# Shaping a minibinder against a DUF3795 protein

The surface this binder covers is mostly helical, a mix of aromatic, small nonpolar and charged side chains. It belongs to a DUF3795 domain-containing protein from a Candidatus Bathyarchaeota archaeon, and a 68-residue minibinder lays two helices across it. Every structure and binding change here is a computed prediction, unconfirmed by measurement.

Target sequence: MLSFHTHFLQNIIAKQSRLFFVNKNLLSRCGIYCGACYVYRAERDCGEFIREIAKWQKVELDQVKCNGCFAPEEEKWPNCRKCWPWKCLEEKGLDFCYKCDSFWDYSCERYRSMEEFCLERGESIRQNMVRMMADAEKYLAEQEKHWRCPSCNEPYSWYEKTCHHCGKSLNRKDLVS

Starting binder: NRALRRILQRLDEAKQAGPSALSSPEVKEASARPLARVKASMSPERRAEFDRNFARYVAGEIGSEALL

Predicted complex (target, then binder):
Amino acid sequence: MLSFHTHFLQNIIAKQSRLFFVNKNLLSRCGIYCGACYVYRAERDCGEFIREIAKWQKVELDQVKCNGCFAPEEEKWPNCRKCWPWKCLEEKGLDFCYKCDSFWDYSCERYRSMEEFCLERGESIRQNMVRMMADAEKYLAEQEKHWRCPSCNEPYSWYEKTCHHCGKSLNRKDLVS
Amino acid sequence: NRALRRILQRLDEAKQAGPSALSSPEVKEASARPLARVKASMSPERRAEFDRNFARYVAGEIGSEALL
């Protein structure tokens, strides 16, 4: 009872607030920005978008949940639990790819392959990694603004061609600089 | 020196976060071992010159090309 009431009030306050909230669980091990993940966004935006994601992923609505890369394991989307970067870093006793020597001399073939994939889609996880290392709070603030629809100013997700809030066509290629 | 060029590329990219980015403890800690490995192959004279110029690079007085 109190848990539902408290959650309801927190949602109302956050919805009415114009203040920017920084979720440090959205720092990532590899540089992918989880705040724009279709699972993360679907859980928060609900409506038709979460139904579309649940259908696409072939799961129930209440399974479409993720609180970010550094959230507790049970709060992460199953495909991101023990992902390749997490598994590799745990074996090395590291928490971020930028703490690995192979990041610095760019000798990690698997990381280069991920970067190439993301670059084709308009994002550099390598640049994200160095920027979060340099100033994590500024990085998160910039990413949150970067992934907002230019028409309605609502957050959208990776791979969307049109904003799920307002239908504005999103030009993904203009997001890489 | 290929490794040094790539390390400096990462540091140049980190500088885009702001003028004090290379002074942050996190950047210093993460780059320390890669830099030490490259410096280990330098003569004492080359290393001393590198260290002086690196301090100026971090301060924004010279570009990374001066370190090569």

Each mutant carries one substitution and is compared with the reference, the best design so far. Residues numbered 98 and above belong to the target, and lower numbers to the binder.

## The ends of the aromatic patch and its charged rim

The binder's R6 rests against the target's D105 and Y106 and hydrogen-bonds to the D105 backbone. If R6→F were the only change, would binding stay the same? No, it is predicted to increase greatly. F6 gives up the hydrogen bond but keeps both neighbors, and a flat ring probably fits beside Y106 better than a flexible, charged chain. This mutant becomes the reference.

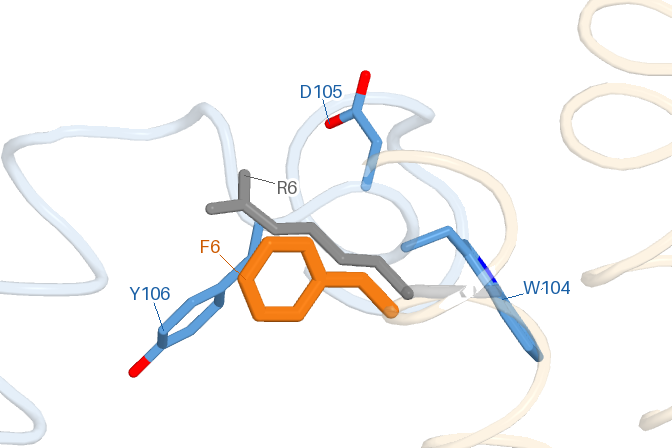
R6→F beside target W104, D105 and Y106, with the old side chain gray, the new one orange and target residues blue. These views use one predicted model apiece and draw its polar contacts as dashes; the discussion ignores those that don't recur across predictions.

On helix 2, E26 hydrogen-bonds to Y98, touches Y98 and M133, and forms a salt bridge with K99. How would E26→L change the interaction? It likely wouldn't. Leucine keeps only the M133 contact, suggesting that those polar links add little. E26 stays.

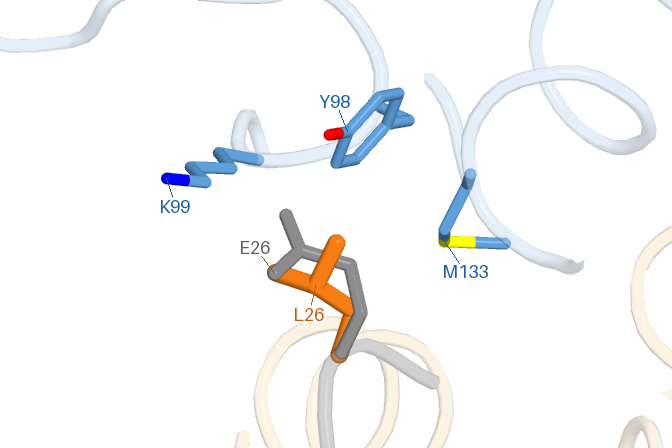
E26→L with target Y98, K99 and M133.

R10 lies against F103, W104, R126 and V130, its positive charge near that of R126. Is R10→A likely to reinforce the interaction? Yes, the prediction is plainly better. A10 touches only W104, while the F6 backbone gains a hydrogen bond to R126 and E13 moves from R126 toward Q127. Relief of charge repulsion plausibly outweighs the lost packing. A10 joins F6 in the reference.

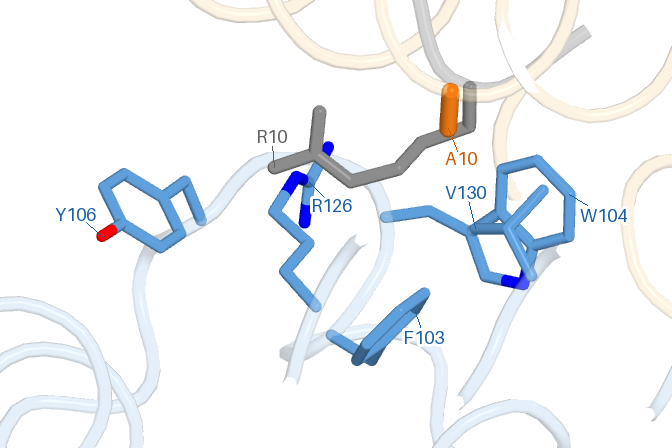
R10→A with target F103, W104, Y106, R126 and V130.

## Along helix 1

E13 now touches Q127, V130 and R131, hydrogen-bonding to the first and pairing with the charge of the third. What would you expect from E13→Y? Expect roughly unchanged binding. Tyrosine still covers Q127 and V130, and new hydrogen bonds from the binder's Q9 and Q16 may offset the lost polar links. The reference keeps E13.

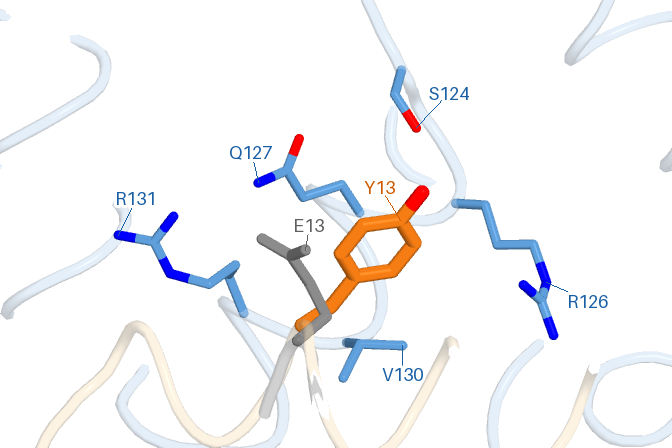
E13→Y with target S124, R126, Q127, V130 and R131.

A17 sits on A134, and its backbone hydrogen-bonds to K138. Is A17→E a gain, a loss or neutral? A predicted loss. Glutamate keeps both contacts and adds a salt bridge to R131, but it also approaches the target's E142. That repulsion may cost more than the bridge returns.

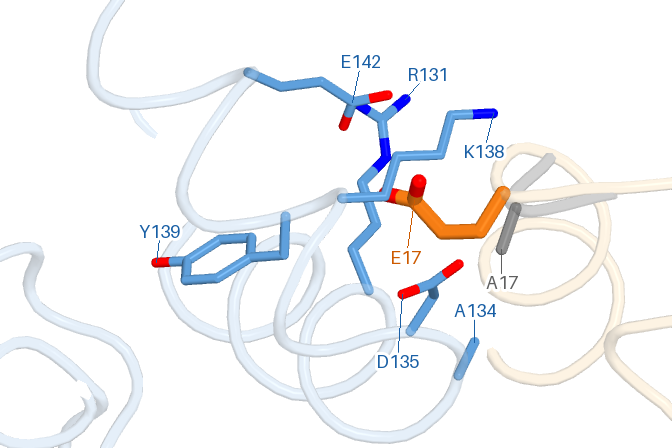
A17→E with target R131, A134, D135, K138, Y139 and E142.

I7 leans on W104, and their backbones share a hydrogen bond. With I7→Q as the only difference, would binding hold steady? No, it is expected to decrease. Both contacts survive, but a polar amide is probably a poorer cover for tryptophan than isoleucine. The binder's R2 also ends up near the like-charged R112.

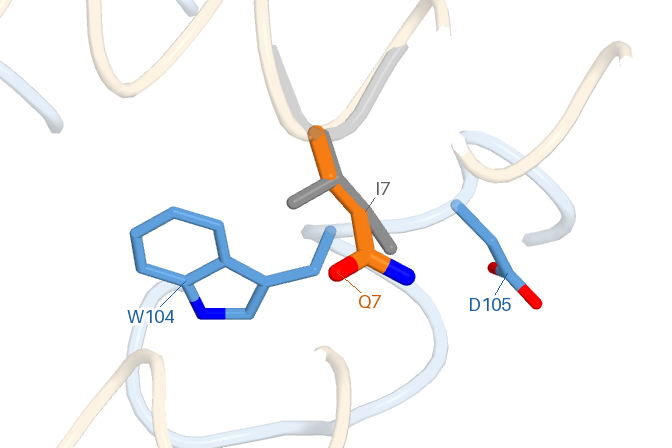
I7→Q with target W104 and D105.

Back at A17, with its A134 contact and backbone bond to K138, what would A17→D do to the interaction? It would weaken it, by prediction. Aspartate forms salt bridges with both R131 and K138, yet it too sits near E142. Two acids with the same result suggest that negative charge is unwelcome here.

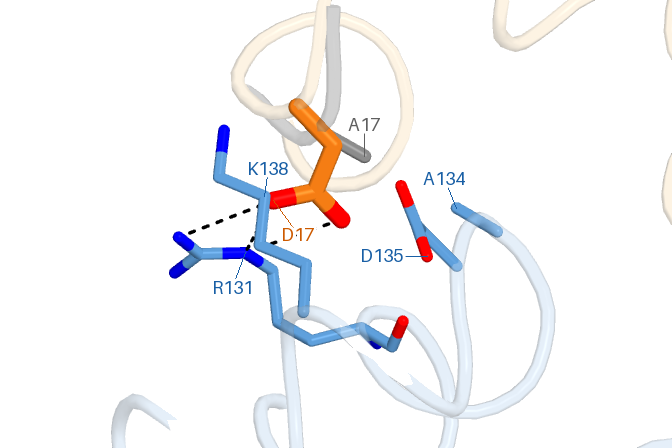
A17→D with target R131, A134, D135 and K138.

E13 still spans Q127, V130 and R131. Is E13→P likely to strengthen the interface? No, it likely undermines it severely. P13 makes no lasting contact, and the binder's pose shifts. Since tyrosine is tolerated, the probable culprit is proline's backbone, which lacks the amide hydrogen that a helix needs.

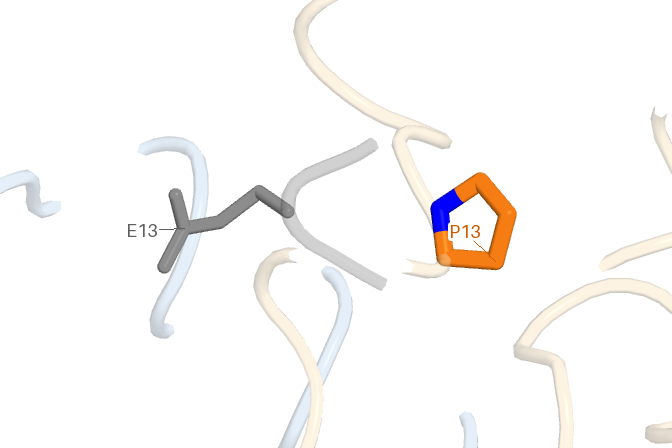
E13→P, with the earlier binder laid onto the mutant's pose.

## Helix 2 and the connecting loop

A30 nestles against Y98 and W104, with a backbone hydrogen bond to W104. What should we expect from A30→P? Much weaker binding, most likely. The mutant cannot be placed on the target with confidence, so its contacts are unknown. Proline may distort helix 2 just where it meets the aromatic patch.

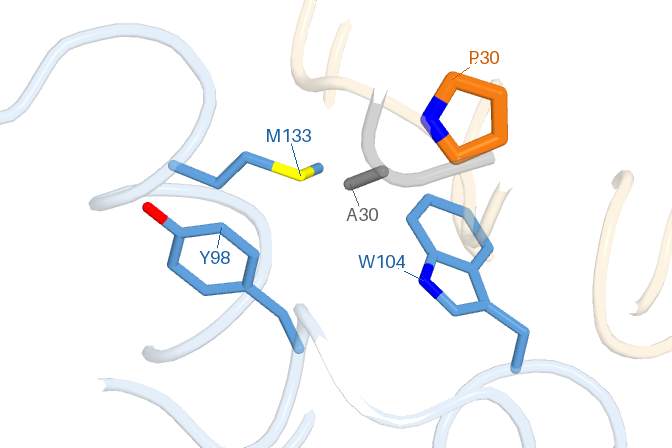
A30→P laid onto the earlier design's pose, with target Y98, W104 and M133.

G18, in the loop between the helices, has no regular contact with the target. Does G18→N count as gain, loss or neutral? A predicted gain. N18 rests on A134 and hydrogen-bonds to its backbone. The binder's A21 also reaches A134, while A17 and V27 leave it. The asparagine seems to anchor the loop, and the reference now carries F6, A10 and N18.

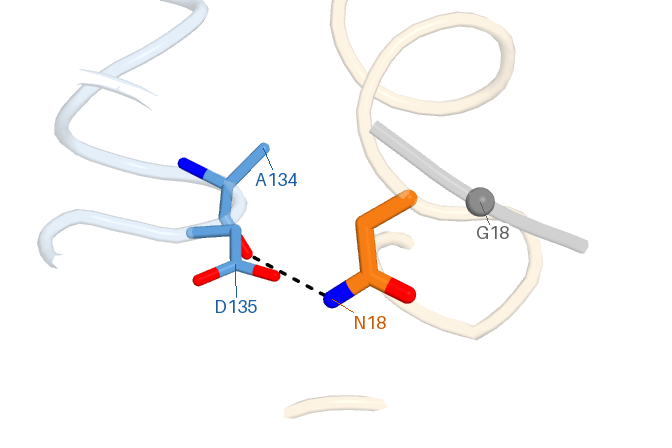
G18→N with target A134 and D135.

## Across the central face

A14 only grazes V130 and A134. If A14→S were the sole change, would binding remain the same? Yes, in the model it would. Serine brushes the same residues plus M133, apparently too lightly to matter, so A14 stays.

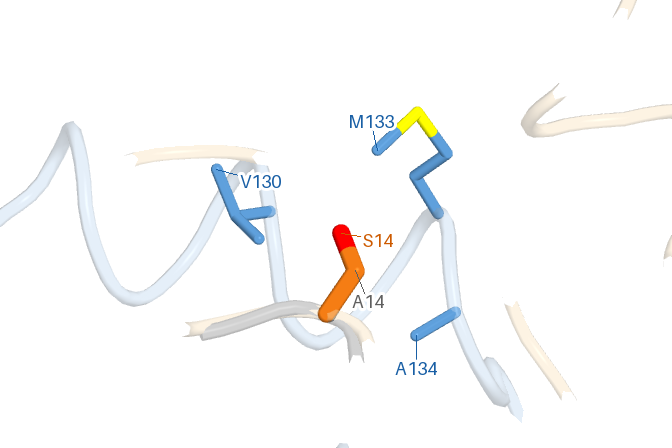
A14→S with target V130, M133 and A134.

Returning to A30, against Y98 and W104, how would A30→L alter the interaction? It likely wouldn't. Leucine touches both rings and K99 but loses the backbone hydrogen bond, while E26 trades Y98 for K99. These exchanges may cancel, and the reference is unchanged.

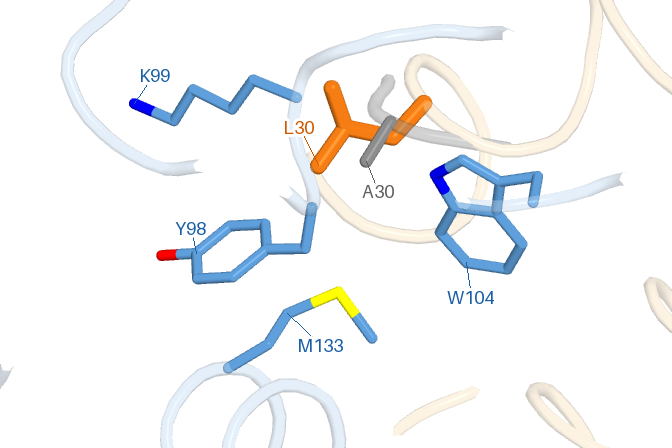
A30→L with target Y98, K99, W104 and M133.

R37 lies against D101 and forms a salt bridge with it. Is R37→H likely to reinforce binding? No, it likely leaves it as is. Histidine hardly reaches D101, so the bridge seems dispensable, perhaps because the binder's R33 also pairs with that aspartate. R37 remains.

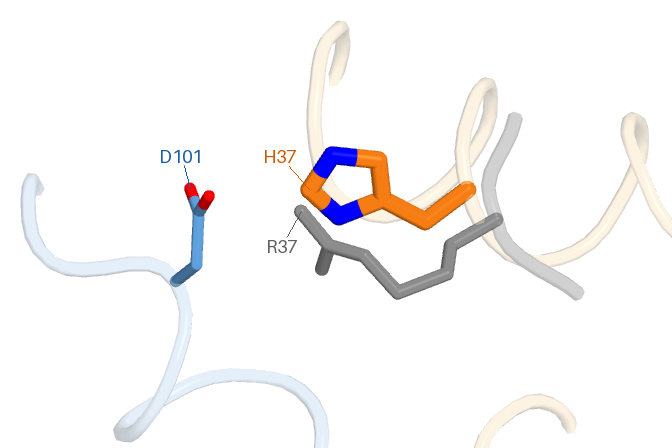
R37→H with target D101.

A10 touches just W104. What would you expect of A10→L? Expect about the same binding. Leucine reaches F103, W104, R126 and V130, as arginine did, though hydrogen bonds from F6, I7 and E13 are lost. Its tolerance suggests that arginine's drawback is charge more than bulk. A10 is retained.

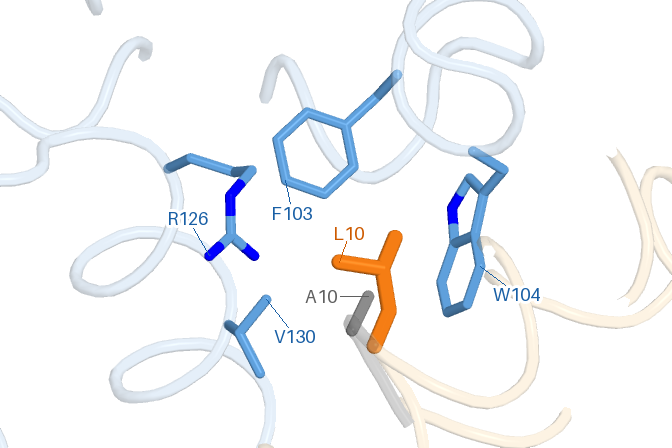
A10→L with target F103, W104, R126 and V130.

## Around Y98 and D101

In the current reference, E26 touches Y98 and hydrogen-bonds to it. Is E26→Q a gain, a loss or neutral? Neutral, by prediction. Glutamine stays on Y98 and bonds to the M133 backbone instead. As with leucine, removing the charge seems to cost nothing, and the reference stands.

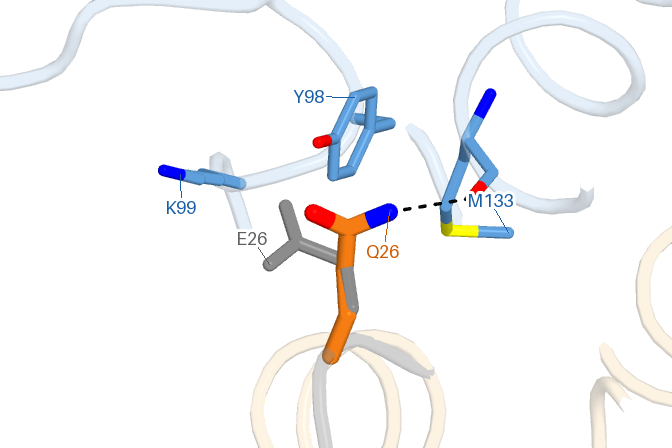
E26→Q with target Y98, K99 and M133.

R37 still holds its salt bridge to D101. Would binding be the same with R37→K alone? Yes, it is expected to be. Lysine keeps the charge but only skims D101, again suggesting that this position contributes little. It is not carried forward.

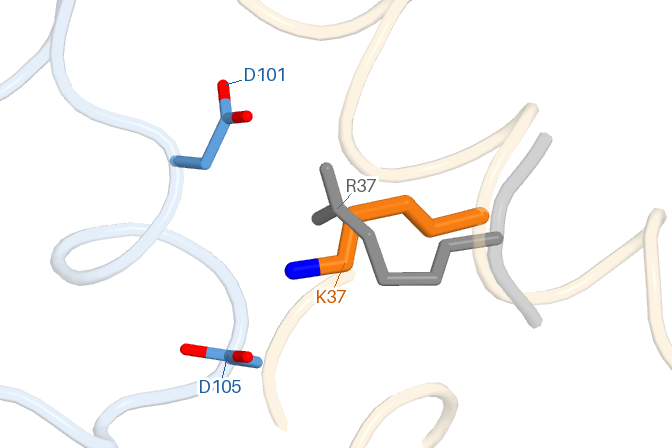
R37→K with target D101 and D105.

P34 sits against D101 and W104. How would P34→I affect the interaction? It is predicted to weaken it. Isoleucine touches the same pair, but A30 loses its hold on Y98 and W104. The branched side chain, or the loss of proline's backbone shape, may tip helix 2 away from the rings.

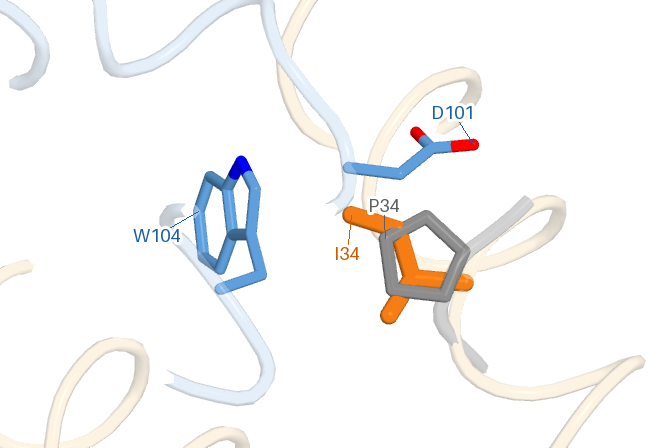
P34→I with target D101 and W104.

## What this surface asks of a binder

The best design is R6→F + R10→A + G18→N. It has a confidently modelled interface and is predicted to bind far better than the start.

Final binder: NRALRFILQALDEAKQANPSALSSPEVKEASARPLARVKASMSPERRAEFDRNFARYVAGEIGSEALL

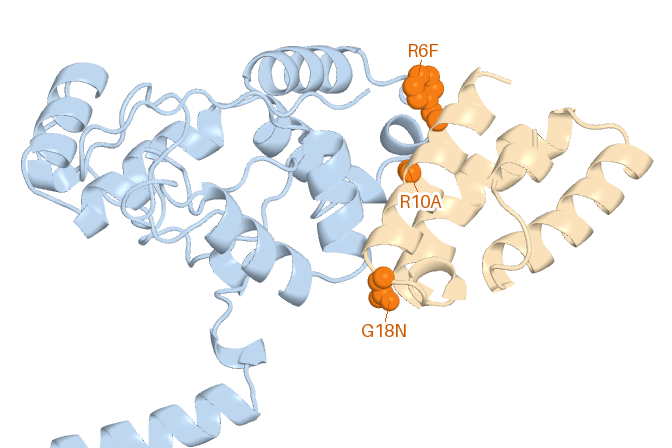
The final complex, target pale blue and binder pale orange, with side chains that differ from the start as orange spheres.

The target's W104 is the hub, surrounded by the binder's I7, A10, L11, A30, S31 and P34. The predictions favor an aromatic ring at position 6 beside Y106, nonpolar isoleucine at 7, an uncharged alanine or leucine at 10 near R126, and the existing proline at 34. In the loop, they favor alanine over acids at 17, and asparagine at 18 to meet the A134 backbone.

Positions 13, 14, 26, 30 and 37 each accept some variation, and their salt bridges, where present, appear optional. The predictions argue against arginine at 10, glutamine at 7, negative charge at 17, isoleucine at 34 and, most strongly, proline at 13 or 30.